# Antibody Fv variants against a bacterial MSMEG_0570 family protein

The binder covers a largely helical face of a bacterial MSMEG_0570 family protein, together with an adjoining loop. Alanines and other nonpolar residues share this surface with charged ones, most of them acidic.

Target sequence: MPEVDFRIRWPDGSEETCYSPSTAIRTYLSAGTSYPLRDFMDRSLAGLDLAAQRVEAKYGFRCTSADAQAARLTARAAEFSPEETIKCLSMT

Starting Fv: VH: QVQLVQSGAEVKKPGASVKVSCKAFGYTFTTYAIHWVRQAPGQGLEWVGWIYPKYGVTKYAQKFQGRVTMTRDTSISTAYMELSRLRSDDTAVYYCARKPLFGDGEGVSWGQGTMVTVSS VL: DIQMTQSPSSVSASVGDRVTIACQASQYISKLLNWYQQRPGKAPQLLIYKASSLKSGVPSRFSGSGSGTDFTLTINSLQPEDFATYYCQQDYRPPYTFGGGTKLEIK

Predicted complex (target, then binder):
């Protein structure tokens, strides 16, 4: 399955590259778009869950990389208010 | 109906550990955070930390960092809080509370509380 | 950490009175403030979330207001069941701190 990297900027200005094991994330996030953190988390966790489901359907095992990415996003997001802004910088 | 049912009262000696359970009913356990809050006798409420059950992500108040561990078992919809190296000033009622991952909704429900007494 | 200051620490009032309880945050918390009622020997119960939104089933005599750092809980026409301790809590950033509480006693 085609993997997707997406780069984000947190409300404190820090940036990181995130991983999705399939293109499912493209239906939830758009490059160049800023989101309220609550909305970004709803979108990114749904997209990563769909990506994990697609890997499981094709290969017969749950993708731990998608779950690990979702866990890292959840842990980091807890450092901010849900009303603060996060930006999806790019998707490749 | 949403309900959180906690384990029974505990009496412990200083230096021991305690593990309190919180069983959830009436909602999808993995979609809400579980917060832990304590209240010493005659005192106010003190936030201990939270866990997000879907991923096991935790955050602890700095005061408890290194002594508290929050876990869950999603197969039985149960959250746990373990506090180690107990001291007499850890004597309190320990509550679990369901809350939205972000604090902007009305989906807050509390367990009945678990009294933990630490005495020699 | 965000400090939450409640005032007064206690208040005596009669059935039918109007009571106002204040809660001040040490820094901006938007409207992300909850109010809880705790009766003796019981767990706290949510009254108000997001500063002014009433939880389903809470009587309309309870109301909340405020944004930023200054918040109030108002109880109109006190009833016997309203004599309890009230806490505010910010939900803006961890640690999700509580105010010190306000004990509402019958005069």
């Amino acid at each position: 399955m085609p993997e997707v990297d997406f780069r984000i900027r947190w409300p404190d200005g820090s940036e990181e590259t995130c991983y999705s094991p399939s293109t499912a994330i493209r239906t939830y996030l758009s490059a160049g778009t800023s989101y309220p953190l609550r909305d970004f988390m709803d979108r990114s966790l749904a997209g990563l869950d769909l990506a994990a489901q697609r890997v499981e359907a094709k290969y017969g095992f749950r993708c731990t990389s998608a779950d690990a990415q979702a866990a890292r996003l959840t842990a980091r997001a807890a450092e901010f208010s849900p009303e603060e802004t996060i930006k999806c910088l790019s998707m490749t | 109906q949403v309900q959180l049912v906690q384990s029974g009262a505990e009496v412990k000696k200083p230096g021991a550990s305690v593990k309190v359970s919180c069983k959830a009913f009436g909602y999808t356990f993995t979609t809400y955070a579980i917060h832990w809050v304590r209240q010493a006798p005659g005192q106010g409420l003190e936030w201990v930390g939270w866990i997000y059950p879907k991923y096991g992500v935790t955050k602890y108040a700095q005061k408890f960092q290194g002594r508290v561990t929050m876990t869950r078992d999603t197969s039985i919809s149960t959250a746990y809080m373990e506090l180690s190296r107990l001291r007499s000033d850890d004597t309190a009622v320990y509550y679990c509370a369901r809350k939205p991952l972000f604090g902007d909704g009305e989906g807050v429900s509390w367990g009945q509380g678990t009294m933990v007494t630490v005495s020699s | 950490d965000i400090q939450m200051t409640q005032s007064p620490s206690s208040v005596s009032a009669s059935v039918g009175d109007r009571v106002t309880i204040a809660c001040q945050a040490s820094q901006y918390i938007s409207k992300l403030l909850n109010w809880y009622q705790q009766r003796p020997g019981k767990a706290p119960q949510l009254l108000i979330y997001k500063a002014s939104s009433l939880k389903s089933g809470v009587p309309s005599r309870f109301s909340g207001s405020g944004s930023g750092t200054d918040f109030t809980l108002t109880i109109n026409s006190l009833q016997p069941e309203d004599f309890a301790t009230y806490y505010c809590q910010q939900d803006y950033r961890p640690p999700y701190t509580f105010g010190g509480g306000t004990k509402l006693e019958i005069k």

All structures and outcomes here are computed predictions, not measurements. Binder residues are marked VH or VL, and unmarked residues belong to the target. Numbering is sequential along each chain rather than by an antibody scheme.

## VH Trp50Glu

VH Trp50, in CDR-H2, rests against Ala78. Versus the starting design, the glutamate mutant is predicted to bind far worse. Glutamate finds no stable partner, probably because a short, charged side chain cannot cover an alanine methyl group as the indole does.

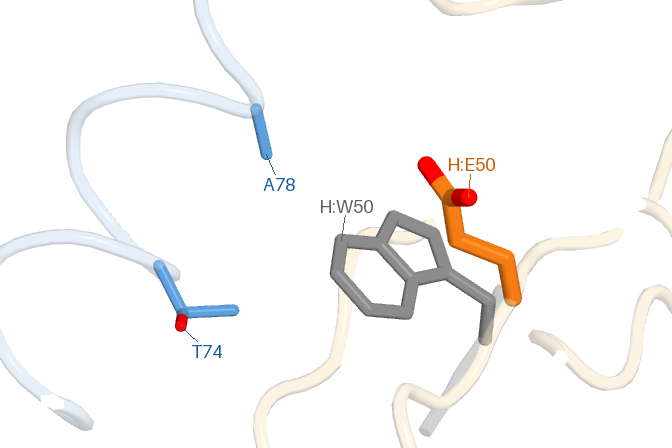
VH Trp50Glu near Thr74 and Ala78, with the old side chain gray, the new one orange and target residues blue. Only one of the repeated predictions is pictured each time, with dashes for its possible hydrogen bonds; a bond that most other predictions lack is treated as absent in the text.

## VH Phe102Trp

VH Phe102, in CDR-H3, contacts Leu37, Arg38, Met41 and Pro82. If tryptophan is tested here, it should come out level with the starting design. It keeps Arg38 and Met41 and trades the others for Ala77, apparently an even exchange. Phenylalanine stays.

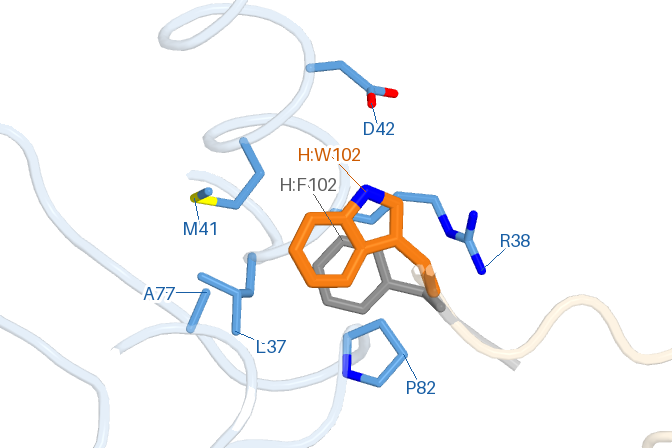
VH Phe102Trp among Leu37, Arg38, Met41, Ala77 and Pro82.

## VL Tyr92His

VL Tyr92, which lies against Ser81 from CDR-L3, becomes histidine. The predicted outcome for binding is an improvement, and the mutation is carried forward. Histidine keeps the contact and adds a hydrogen bond to Ser81. That bond may help, as may new contacts elsewhere with Asp67, Ala77 and Glu83.

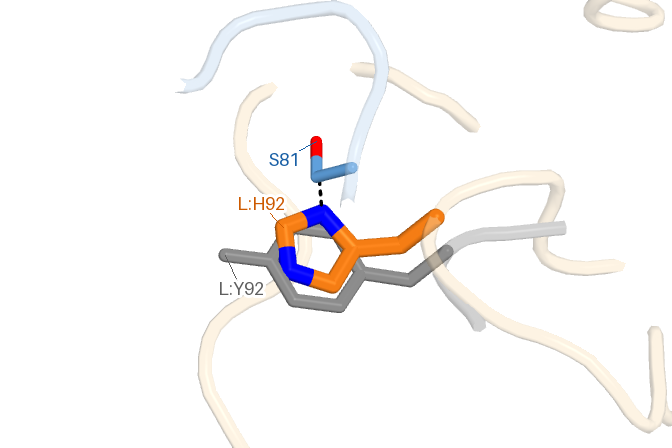
VL Tyr92His beside Ser81.

## VL Leu32Lys

VL Leu32, in CDR-L1, touches Pro82 and Glu83. Versus the best design so far, the lysine mutant is predicted to bind far worse. Lysine only grazes Ser81 and Pro82, and the salt bridge from VH Lys54 to Asp49 disappears. Although the loop is acidic, this spot seems to need nonpolar packing.

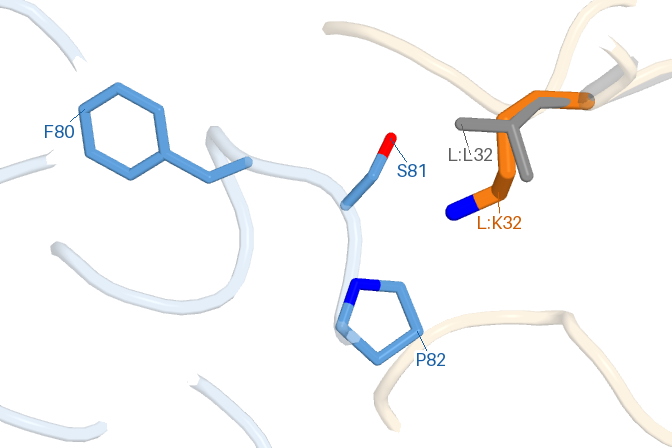
VL Leu32Lys near Phe80, Ser81 and Pro82, with the old binder overlaid on the new pose.

## VL Pro94Leu

VL Pro94, in CDR-L3, only just reaches Ala78. If leucine is tested here, it should come out ahead of the best design so far. Leucine settles against Ala78, while VH Lys59 gains a hydrogen bond to the Ala75 backbone and a salt bridge to Glu79. The longer side chain plausibly improves the fit against the helix, and it is kept.

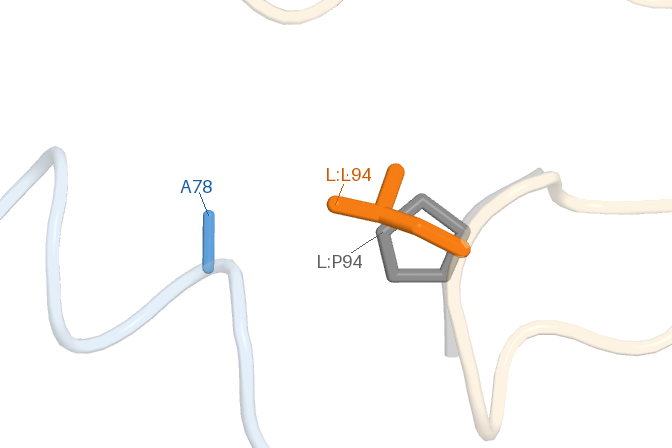
VL Pro94Leu beside Ala78.

## VH Phe102Asp

VH Phe102, now touching Arg38, Met41, Ala77 and Pro82, becomes aspartate. The predicted outcome for binding is a steep decline. The complex cannot be modelled reliably, so the new contacts are unknown. Burying a charge in this largely nonpolar patch is probably costly, even with Arg38 nearby.

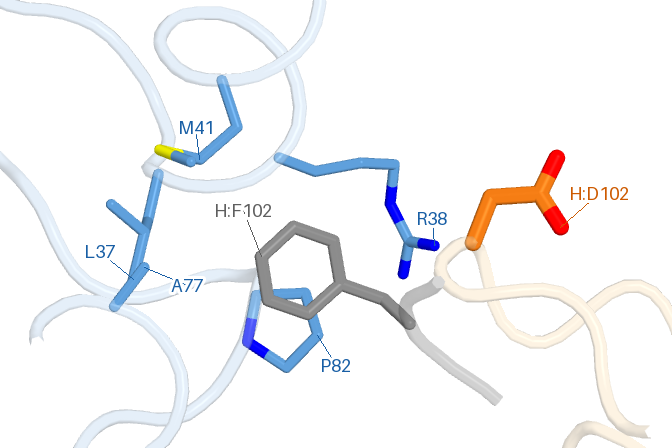
VH Phe102Asp with Leu37, Arg38, Met41, Ala77 and Pro82.

## VL Leu32Gly

Glycine removes the VL Leu32 side chain that meets Pro82 and Glu83. Versus the best design so far, this mutant is expected to bind much worse. Glycine holds no contact, and VH Val57 and VH Lys59 lose some of theirs, suggesting that leucine helps position the whole Fv.

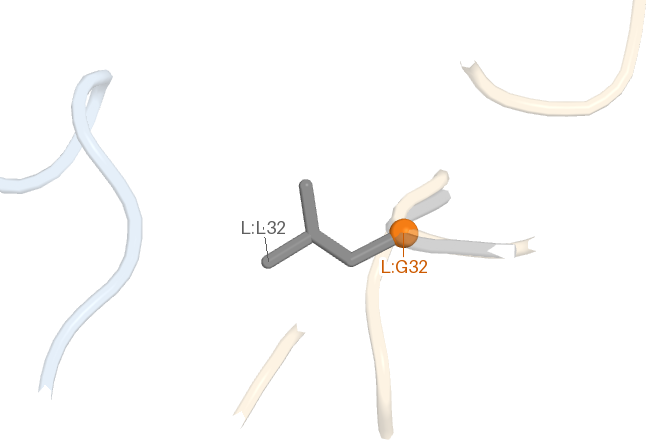
VL Leu32Gly, with the old binder overlaid on the new pose.

## VH Pro100Lys

VH Pro100, in CDR-H3, has no lasting contact with the target. If lysine is tested here, it should finish ahead of the best design so far, and the mutation is kept. Lysine has no lasting contact either. Elsewhere, the Glu79 salt bridge and the contact of VL Leu32 with Pro82 are lost, and VH Lys54 nears the like-charged Arg62. These contacts do not explain the gain; a change in loop shape or overall charge might.

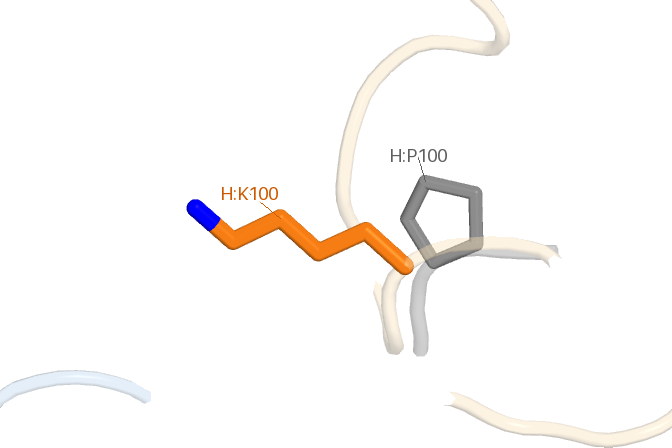
VH Pro100Lys, with no target residue close enough to draw.

## VL Arg93Glu

VL Arg93, in CDR-L3, forms a salt bridge with Glu84 and a hydrogen bond to the Glu79 backbone. With glutamate in its place, the predicted outcome for binding is a decline. Both interactions vanish, and the acidic loop probably repels the new carboxylate.

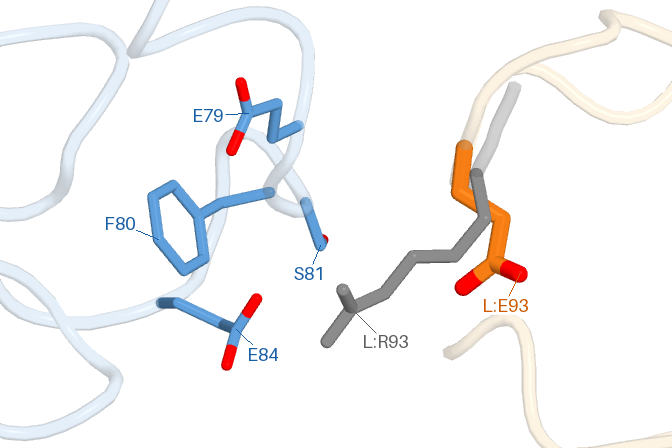
VL Arg93Glu near Glu79, Phe80, Ser81 and Glu84.

## VH Phe102Val

VH Phe102 at this stage contacts Arg38, Met41, Thr74, Ala77 and Ala78. Versus the best design so far, the valine mutant is predicted to bind worse. Valine touches Leu37, Arg38, Met41 and Pro82, but seems too small to also reach the helix carrying Thr74, Ala77 and Ala78.

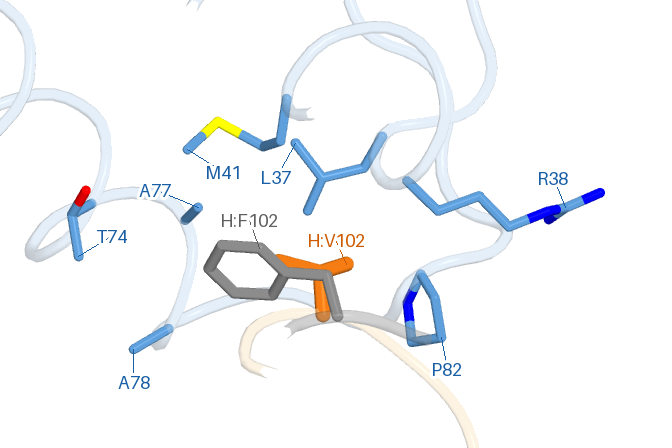
VH Phe102Val among Leu37, Arg38, Met41, Thr74, Ala77, Ala78 and Pro82.

## VH Lys54Asp

VH Lys54, in CDR-H2, pairs with Asp49 while lying near Arg62. If aspartate is tested here, it should fall far behind the best design so far. It makes no persistent contact, even with Arg62. The likely cause is that repulsion from Asp49 replaces a salt bridge.

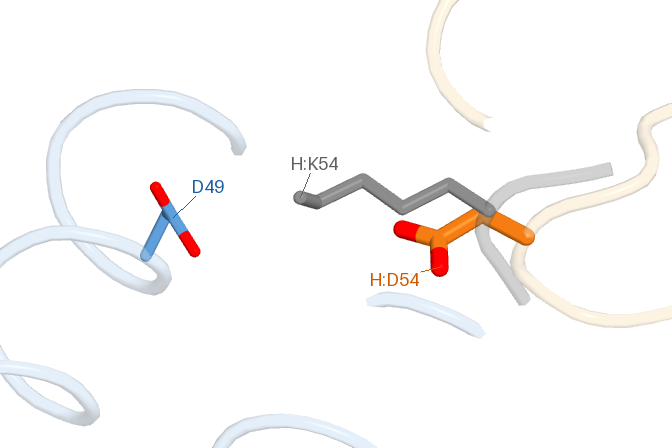
VH Lys54Asp beside Asp49.

## VH Tyr52Asn

VH Tyr52, a CDR-H2 residue that lightly brushes Leu45 and Thr74, becomes asparagine. Predicted binding declines. Asparagine sits against Thr74, but VH Leu101 loses its own contact there. The ring may matter more for supporting its neighbors than for touching the target.

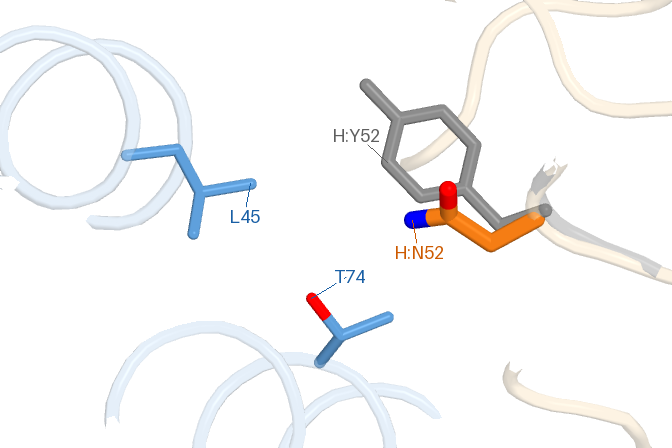
VH Tyr52Asn near Leu45 and Thr74.

## VH Trp50His

Histidine replaces VH Trp50 over Ala78. Versus the best design so far, the mutant is predicted to bind far worse. The smaller ring makes no stable contact, and VH Lys59 lets go of Ala75. Together with the glutamate result, this suggests a need for tryptophan's broad nonpolar surface.

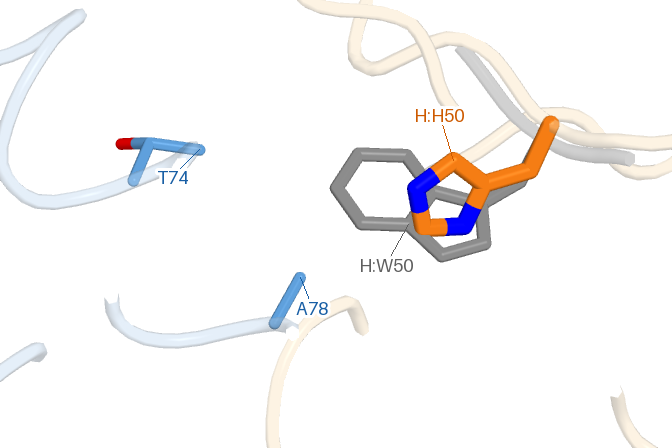
VH Trp50His near Thr74 and Ala78.

## VL His92Tyr

VL His92 touches Ser81 and hydrogen-bonds to it. If the original tyrosine is restored, it should come out level with the best design so far. Tyrosine keeps the contact without the bond, so histidine's earlier advantage seems to depend on the surrounding sequence. Histidine stays.

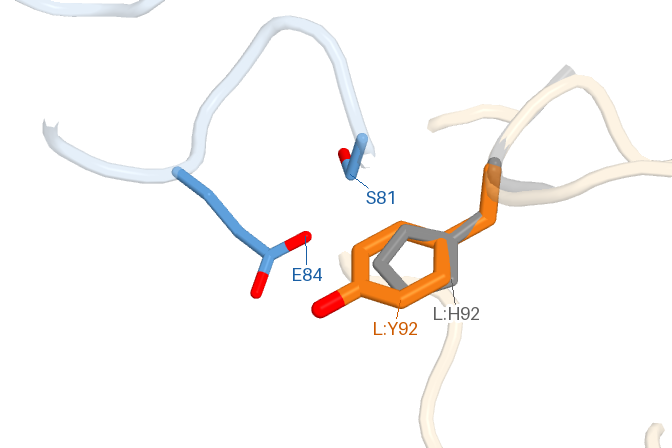
VL His92Tyr near Ser81 and Glu84.

## VL Arg93Lys

VL Arg93, the partner of Glu84 and the Glu79 backbone, becomes lysine. Predicted binding is about unchanged, and arginine stays. Lysine gives up both interactions and leans on Phe80. Given the glutamate result, positive charge may count for more than a particular salt bridge.

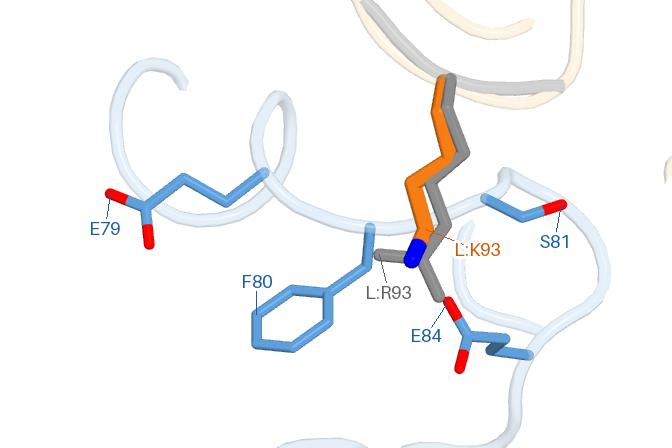
VL Arg93Lys near Glu79, Phe80, Ser81 and Glu84.

## VH Phe102Trp in a later background

Tryptophan again replaces VH Phe102, which now spans Arg38, Met41, Thr74, Ala77 and Ala78. Versus the best design so far, it is predicted to bind worse. It adds Pro82 and a backbone hydrogen bond to Arg38 but loses Ala78, and VH Leu101 leaves Thr74. The extra bulk, tolerated earlier, may fit less well after the intervening mutations.

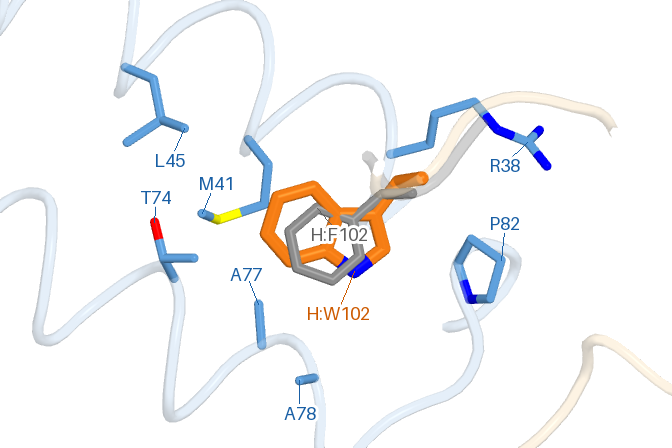
VH Phe102Trp among Arg38, Met41, Thr74, Ala77, Ala78 and Pro82.

## VL Leu32Ser

VL Leu32 now rests on Glu83 alone. If serine is tested here, it should come out far behind the best design so far. Serine only skims Ser81 and Glu83, and new polar contacts elsewhere apparently do not compensate. As with lysine and glycine, losing leucine's nonpolar bulk is the likely cause.

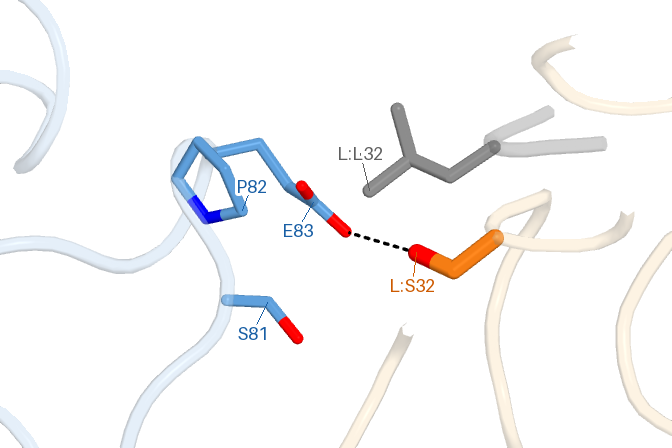
VL Leu32Ser near Ser81, Pro82 and Glu83.

## VH Pro100Lys with VL Tyr92His and VL Pro94Leu

The best design overall carries these three mutations. It is predicted to bind far better than the start, and its interface is modelled with confidence.

Final Fv: VH: QVQLVQSGAEVKKPGASVKVSCKAFGYTFTTYAIHWVRQAPGQGLEWVGWIYPKYGVTKYAQKFQGRVTMTRDTSISTAYMELSRLRSDDTAVYYCARKKLFGDGEGVSWGQGTMVTVSS VL: DIQMTQSPSSVSASVGDRVTIACQASQYISKLLNWYQQRPGKAPQLLIYKASSLKSGVPSRFSGSGSGTDFTLTINSLQPEDFATYYCQQDHRLPYTFGGGTKLEIK

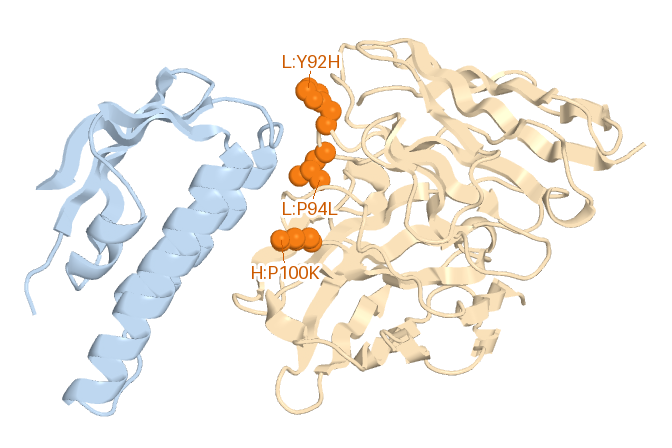
The final complex, with the target pale blue, the binder pale orange and the mutated side chains as orange spheres.

## What this target wants from a binder

The predictions favor nonpolar cover over the helices: VH Trp50 and VL Leu94 on Ala78, and VH Phe102 reaching from Arg38 and Met41 to Thr74, Ala77 and Ala78. VH Tyr55, VH Val57, VH Lys59 and VH Leu101 extend this cover, though no mutant tests them. Against the target's loop, leucine is favored at VL 32, while histidine and tyrosine both serve at VL 92 in the final background.

Near the acidic residues, the predictions favor positive charge: lysine at VH 54 for Asp49, and arginine or lysine at VL 93 near Glu84. They also prefer lysine to proline at VH 100 and tyrosine to asparagine at VH 52, perhaps for indirect reasons.

They argue against acidic side chains at VH 50, VH 54, VH 102 and VL 93, a smaller ring at VH 50, and small or charged replacements at VL 32. At VH 102, valine falls short and tryptophan at best matches phenylalanine.